Interviewer: What chemical problem does this site pose for a binder?

Designer: It asks for two kinds of contact at once. The target is vacuolar protein-sorting-associated protein 25 from Microbotryomycetes, a component of the ESCRT-II membrane-sorting complex. Its site has a greasy patch of leucine, phenylalanine and proline, edged by polar serine, threonine, histidine and glutamine, with positive lysine and arginine nearby. A binder must cover the grease without leaving the polar edge unsatisfied. All structures and binding effects discussed here are computed, not measured.

Interviewer: Here are the two chains, target first.
Target: MQTQPTASSTGGSSLATKSSNGVRGSKGESLKLSLQPMTTSTGFVFPSLYSFPPFFTQQPTESTWSHQRSQWTTLILAYARHHRIFRFDISEATCTHELFNNTAIKRRVNISMLRAIFNFMTSSGTAEYDTKPLKGQLPTGALVYWKTSDEWALAIYTWVKDKGLTNSIMTFWELTEANEVETAEFYQLHETILRKALEILARQGKCQVFRGVGEDGDGVKFA
Starting binder: MEVTRKDFEEMLEELEKLGDKNPDFKDFIEIFKNILKKNPDDKIPIPPSVFKFIWYFYNDLKEEI

Backbone model:
């Protein structure tokens, strides 16, 4: 999780995405033999559609495009969950990332299609634009929800109860960055998503959020 | 989801004849034909997500007739 800061994993401060070695194989032989899922060096499994060239070009008819963008949504969320990615840049650089660029068959999603996929994801609730663009400008990044805010709320509260940490104040840092949470799925959870999850818990009477003073940062007390 | 070899072959032949508004698809038809040649069974192991994509594409082309 530390290698996947949400803001930079897909092109934030740098395009420091690590190797995409799983798609380097002989393009002709792999494609010719079968449409089998491809397992990468990180253990992520690309679906058979990833080897199917029309998948990378926005299809012109609505029925086909609707199925296509649904399949892209599933792939993006699965990839993000595997790599603990909470945010994608919506940019030309992202189109060169292994998720959207299959070099073995020389096909990639273009920026127009990438924007259309994320626009669909935001309207269906699986993504959220992270910055209000200036007038006349397009969104530049999106958070992805491979767990819903409700699912994040449940995961956090369950962990807190299992560790016996109710009735004590924790900083947001302690909850997401401390060594004790490294194995939790919410390790290094993006703060916007964390706040939504905590708001759900607060409405249920299960926590209260406190503003920090200086470098103390914000905190939360679970009931 | 299983598709008979005959059903799949008929769909591919129609796609080949009806057009190639998407030229990427033409190359993939050749790959599918090679897979069929190597797999003589009456039922073929086409991944469901790929088949479904082809099915929508096929139905869209038929509606243009």
């Amino acid at each position: 999780m530390q290698t996947q800061p949400t803001a930079s994993s897909t092109g934030g401060s740098s395009l420091a995405t690590k190797s995409s070695n799983g798609v380097r194989g002989s393009k002709g032989e792999s494609l010719k033999l079968s449409l089998q899922p491809m397992t990468t060096s990180t253990g992520f499994v690309f679906p058979s559609l990833y080897s199917f060239p029309p998948f990378f070009t926005q299809q012109p008819t609505e029925s086909t495009w609707s199925h296509q963008r649904s399949q892209w949504t599933t792939l993006i969320l699965a990839y993000a969950r595997h790599h603990r990615i909470f945010r994608f840049d919506i940019s030309e650089a992202t189109c060169t990332h292994e998720l959207f660029n299959n070099t073995a068959i020389k096909r990639r999603v273009n920026i127009s299609m990438l924007r259309a996929i994320f626009n669909f994801m935001t309207s269906s609730g699986t993504a959220e634009y992270d910055t209000k663009p200036l007038k006349g400008q397009l969104p530049t990044g999106a958070l992805v929800y491979w767990k819903t805010s409700d699912e994040w709320a449940l995961a956090i509260y369950t962990w807190v109860k299992d560790k016996g940490l109710t009735n004590s104040i924790m900083t947001f840092w302690e909850l997401t960055e401390a060594n004790e949470v490294e194995t939790a799925e919410f390790y290094q959870l993006h703060e916007t998503i964390l706040r939504k999850a905590l708001e759900i818990l607060a409405r249920q009477g299960k926590c209260q959020v406190f503003r920090g003073v200086g470098e103390d940062g914000d905190g939360v007390k679970f009931a | 989801m299983e598709v008979t070899r005959k059903d799949f072959e008929e769909m591919l032949e129609e796609l080949e004849k009806l057009g190639d508004k998407n030229p990427d698809f033409k190359d993939f038809i050749e790959i599918f034909k090679n897979i069929l040649k190597k797999n003589p069974d009456d039922k073929i192991p086409i991944p469901p997500s790929v088949f479904k994509f082809i099915w929508y594409f096929y139905n869209d082309l038929k509606e243009e007739i």
How does the starting binder sit on the target?

Designer: The model gives no trustworthy placement, so its contacts can't be read. The binder's second and third helices are where most of the mutations fall.

Interviewer: The first trial puts leucine in place of Phe57, on the binder's third helix. What happens?

Designer: Phe57 has no readable contacts beforehand. Predicted binding is about level with the start, which remains the running best. Leu57 is modelled against the target's Phe52, Pro54 and Gln59. Leucine is also greasy, which may be why little changes.

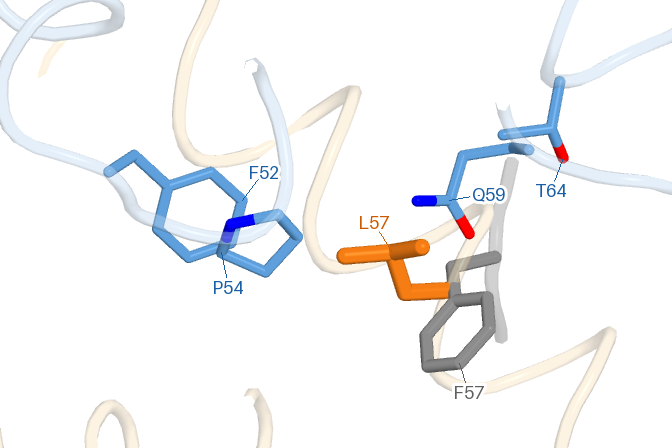
Leucine in place of Phe57, with the target's Phe52, Pro54, Gln59 and Thr64; old side chain gray, new one orange, target residues blue. Here and below, any dashes link polar atoms that lie close in one sampled model; the text follows the consensus of the predictions, so the two can differ.

Interviewer: Next, tyrosine in place of Phe32 on the second helix, together with lysine in place of Asp60 on the third. Does the pair help?

Designer: Neither old residue has a readable contact. The double mutant is a poorer predicted binder, and the start is kept. Its placement is also unreliable. Lysine reverses the charge at position 60, a plausible cost, but the trial can't separate the two mutations.

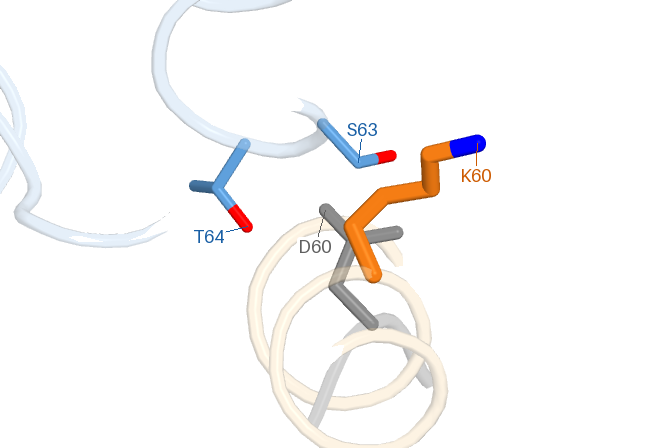
Lysine in place of Asp60, with the old binder laid onto the new pose and the target's Ser63 and Thr64 drawn.

Interviewer: The third trial combines aspartate in place of Ile31, leucine in place of Phe57 and glutamate in place of Asp60. How does it compare?

Designer: Again the old contacts are unknown. Predicted binding is weaker, and the running best stands. No dependable contacts emerge for the new residues either. Since leucine at 57 was roughly neutral alone, suspicion falls on the other two; a charge replacing greasy Ile31 is one candidate, though unproven.

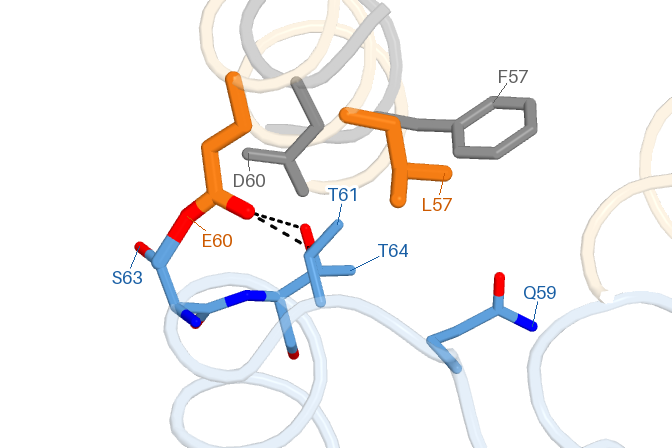
Glutamate in place of Asp60 and leucine in place of Phe57, near the target's Gln59, Thr61, Ser63 and Thr64.

Interviewer: Now tyrosine in place of Phe28, glutamine in place of Lys52 and glutamate in place of Asp60, all at once. What do the predictions say?

Designer: With no reliable starting pose, what the old side chains touched stays open. The triple mutant comes out as a poorer predicted binder, so it is dropped. The new pose is no clearer, and nothing in it explains the result or singles out one mutation.

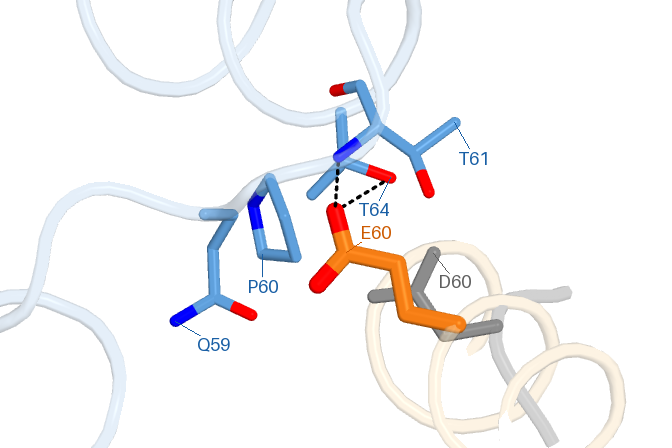
Glutamate in place of Asp60, with the old binder laid onto the new pose and the target's Gln59, Pro60, Thr61 and Thr64 drawn.

Interviewer: The fifth trial has leucine in place of Val50 and methionine in place of Phe53, both on the third helix. Where does that lead?

Designer: The old contacts are unreadable here too. This is a better predicted binder and becomes the running best. Leu50 now lies against the target's Leu35, Leu49 and Phe52, while Met53 touches Leu49, Phe52, His67 and Gln68. Two greasy side chains on a largely greasy patch make sense, but their shares of the gain can't be divided.

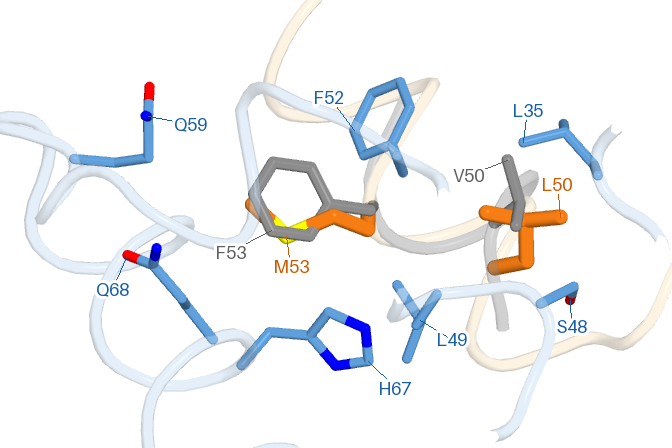
Methionine in place of Phe53 and leucine in place of Val50, with the target's Leu35, Ser48, Leu49, Phe52, Gln59, His67 and Gln68.

Interviewer: From that design, leucine replaces Ser49. What was the serine doing?

Designer: Its backbone hydrogen-bonds to the target's His67. With leucine there, predicted binding is weaker, so Ser49 stays. Leu49 packs against the target's Leu49 and Gln71, but the binder shifts. It loses the salt bridge from its Asp27 to the target's Arg107, along with contacts from Ile31 and Lys52. Those losses probably outweigh the added grease, even though Tyr56 gains hydrogen bonds to Thr64 and His67.

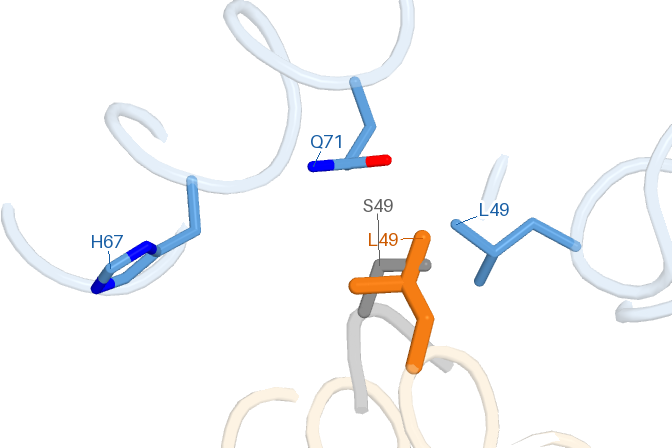
Leucine in place of Ser49, with the target's Leu49, His67 and Gln71.

Interviewer: Trial seven changes three residues: lysine in place of Glu30, isoleucine in place of Met53 and valine in place of Ile54. What is at stake?

Designer: Glu30 only grazes the target's Leu33. Met53 covers Leu49, Phe52, His67 and Gln68, and Ile54 rests on Phe52. The triple mutant is a far poorer predicted binder, and the running best is unchanged. The model no longer places it with confidence. Altering two packing residues together may be costly, but the blame can't be assigned.

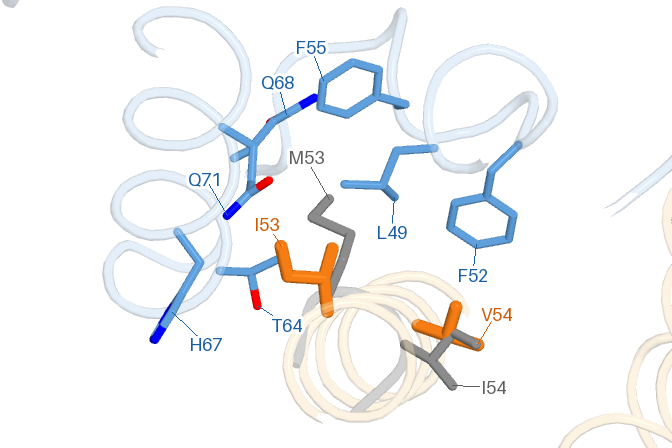
Isoleucine in place of Met53 and valine in place of Ile54, with the target's Leu49, Phe52, Phe55, Thr64, His67, Gln68 and Gln71.

Interviewer: Next comes a single mutation, leucine in place of Tyr56. Is the tyrosine needed?

Designer: Tyr56 packs against the target's Thr64 and His67. Leucine makes a better predicted binder, and this is the new running best. Leu56 keeps both neighbors, and the binder's Met53 now reaches Thr64 as well. Perhaps a smaller greasy side chain lets the helix settle more closely.

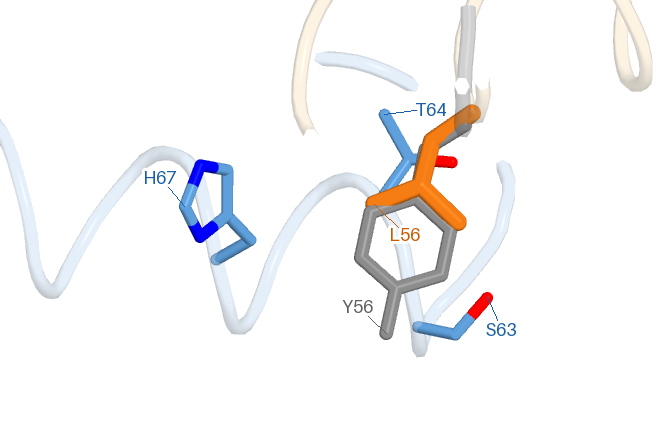
Leucine in place of Tyr56, with the target's Ser63, Thr64 and His67.

Interviewer: Now leucine in place of Ile31 on the second helix and threonine in place of Ile44 on a strand. How do they fare?

Designer: Ile31 packs on the target's Leu33 and Pro53, while Ile44 makes slight contact with Leu35. Predicted binding is weaker with the pair, which isn't carried forward. Neither new residue holds a steady contact, and the shifted pose loses the Asp27 salt bridge to Arg107. Lost greasy and charged contacts fit the decline, but which mutation starts it is unclear.

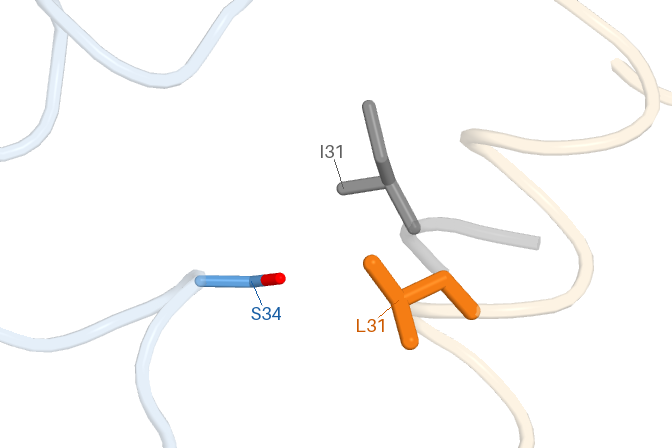
Leucine in place of Ile31, with the old binder laid onto the new pose and the target's Ser34 drawn.

Interviewer: Trial ten is isoleucine in place of Phe32. Does that residue even reach the target?

Designer: Not steadily. Even so, the mutant is a better predicted binder and becomes the running best. Ile32 doesn't touch the target either. The one visible gain is next door, where the binder's Ile31 meets the target's Phe52. That hardly accounts for the improvement, so the cause stays open.

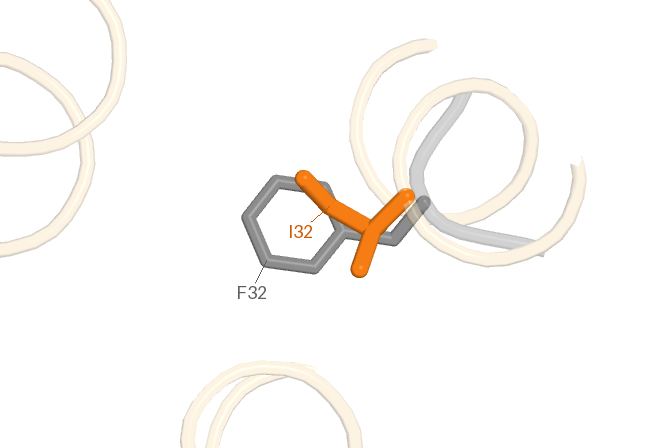
Isoleucine in place of Phe32, with no target residue close enough to be drawn.

Interviewer: Tyrosine in place of Asp60 is next, this time alone. What does the aspartate contribute?

Designer: It hydrogen-bonds to the target's Thr61 and Thr64. Tyrosine leaves a far poorer predicted binder, so Asp60 stays. Tyr60 packs on the target's Pro60 instead, and both hydrogen bonds disappear. Losing that polar pairing is the likely reason.

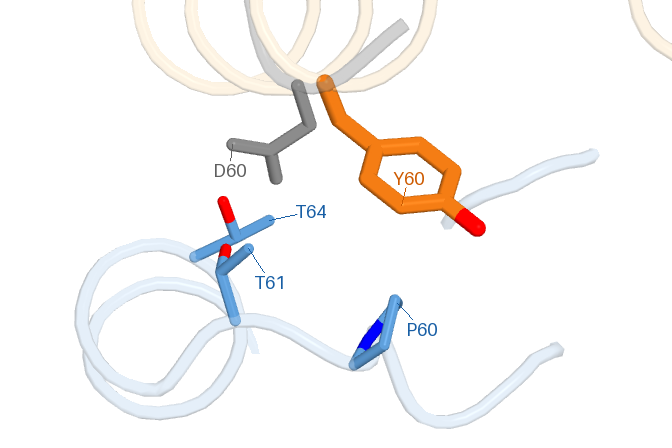
Tyrosine in place of Asp60, with the target's Pro60, Thr61 and Thr64.

Interviewer: The twelfth trial puts glutamine in place of Pro23 and arginine in place of Asn59. Were those positions in use?

Designer: Neither makes a steady contact with the target. With both changed, predicted binding is stronger, and the pair joins the running best. Arg59 hydrogen-bonds to the target's Ser63 and Thr64, while Gln23 just brushes Arg107. The new polar contacts of Arg59 are the likelier source, though the mutations weren't separated.

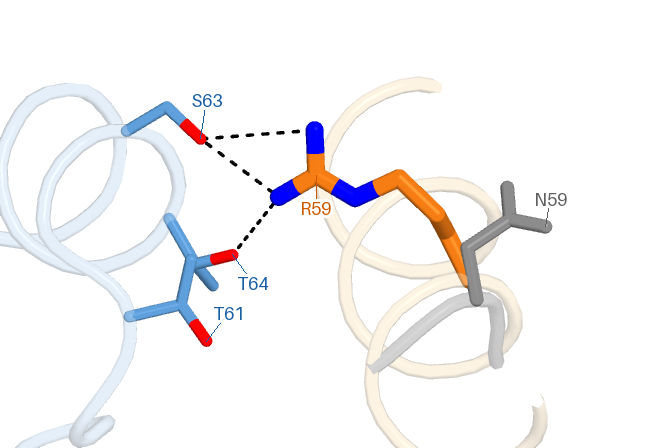
Arginine in place of Asn59, with the target's Thr61, Ser63 and Thr64.

Interviewer: Then threonine in place of Phe28 and valine in place of Ile29, both on the second helix. Any effect?

Designer: Phe28 packs on the target's Phe52; Ile29 has no steady contact. The outcome is close to a tie, so the running best keeps both original residues. Thr28 still touches Phe52, and the binder's Asp24 and Asp27 gain contacts with prolines 54 and 53. Those may offset the smaller side chain.

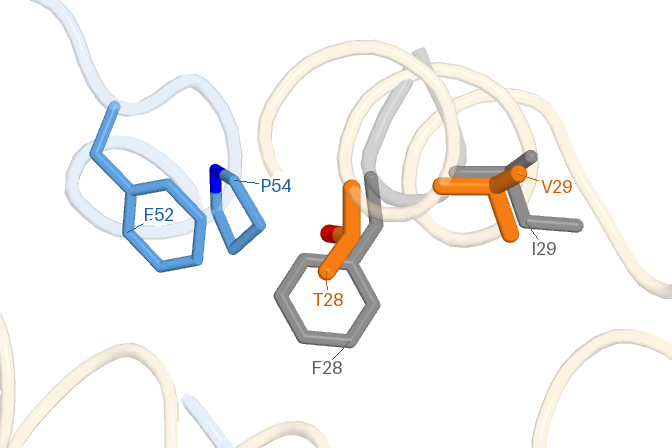
Threonine in place of Phe28 and valine in place of Ile29, with the target's Phe52 and Pro54.

Interviewer: Trial fourteen brings glutamate in place of Asp27, alanine in place of Pro47 and proline in place of Ser49. What do the old residues hold?

Designer: Asp27 packs on the target's Leu33 and forms a salt bridge with Arg107. Pro47 brushes Ser48, and Ser49 packs on Gln71 while its backbone hydrogen-bonds to His67. The triple mutant is a better predicted binder and the new running best. Glu27 keeps the salt bridge and packs on Leu31; Pro49 keeps the backbone bond and the Gln71 contact. The binder's Leu50 also gains Leu33. Preserved anchors plus extra packing may explain the gain, but no single mutation earns the credit.

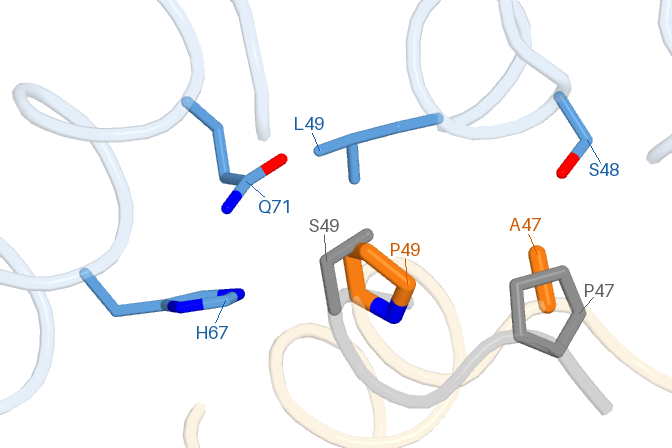
Proline in place of Ser49 and alanine in place of Pro47, with the target's Ser48, Leu49, His67 and Gln71.

Interviewer: Threonine in place of Phe28 returns, now with threonine in place of Lys52. Does the new background matter?

Designer: Phe28 packs on the target's Phe52, and Lys52 on His67. Predicted binding is much the same, so neither mutation is adopted. Both threonines keep those contacts. The pose moves, trading packing by Glu30, Ile46 and Leu50 for a salt bridge from Asp24 to Arg107 and other contacts, which could balance out.

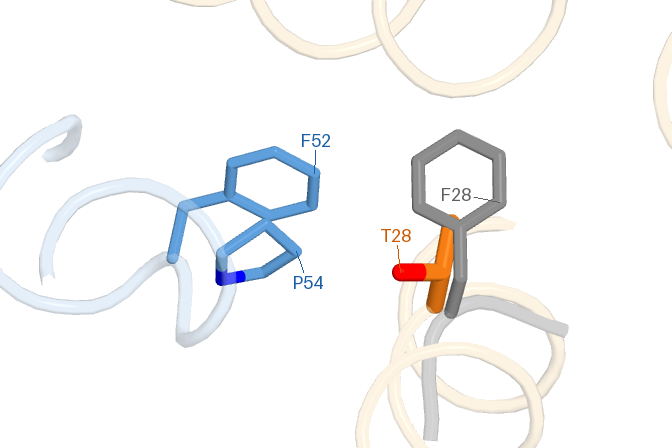
Threonine in place of Phe28, with the old binder laid onto the new pose and the target's Phe52 and Pro54 drawn.

Interviewer: Next, aspartate in place of Glu27 and glutamine in place of Leu50. What do they put at risk?

Designer: Glu27 packs on the target's Leu31 and bridges to Arg107. Leu50 packs on Leu33, Ser48, Leu49 and Phe52. The double mutant is a poorer predicted binder, and the running best survives. Asp27 has no steady contact. Gln50 hydrogen-bonds to the backbone of Ser48 and Leu49, but keeps only Leu49 as a packing partner. Lost charge pairing and lost greasy cover both fit, and can't be weighed separately.

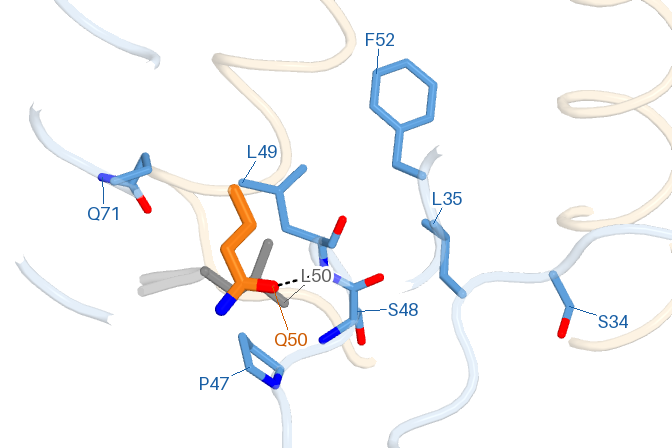
Glutamine in place of Leu50, with the target's Ser34, Leu35, Pro47, Ser48, Leu49, Phe52 and Gln71.

Interviewer: So which design finishes as the overall best?

Designer: The one from trial fourteen, a far better predicted binder than the start, with a confidently modelled interface.
Final binder: MEVTRKDFEEMLEELEKLGDKNQDFKEFIEIIKNILKKNPDDKIPIAPPLFKMIWLFYRDLKEEI

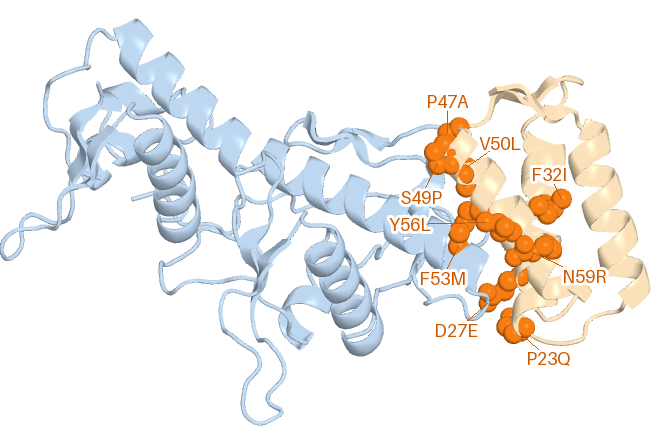
The whole final complex, target pale blue and binder pale orange, with side chains that differ from the start as orange spheres.

Interviewer: What, then, does this target want from a binder?

Designer: The predictions favor a greasy core on the third helix. Leu50, Met53, Ile54 and Phe57 cover the target's Phe52 and its neighbors. Leucine at 57 looks equally acceptable, while polar glutamine at 50 appears only in a weaker pair. At 56, leucine is favored over tyrosine by a clean single mutation.

The polar edge wants matching partners. Asp60 is the clearest: tyrosine alone is far worse, and lysine or glutamate appears only in losing combinations. Arg59 suits Ser63 and Thr64, though it arrived with Gln23. At 49, serine or proline can keep the backbone bond to His67; leucine is disfavored.

On the second helix, an acid at 27 suits the target's Arg107, with glutamate part of the best combination. Ile31 adds greasy contact, and its replacements appear only in losing groups. Position 28 tolerates threonine in two near-ties. Isoleucine at 32 helps for reasons the contacts don't show.

The main things to avoid are giving up Asp60's hydrogen bonds and adding bulk at 49 that shifts the binder. Lys38 also sits near the target's Lys32, a like-charge pairing that no trial tests.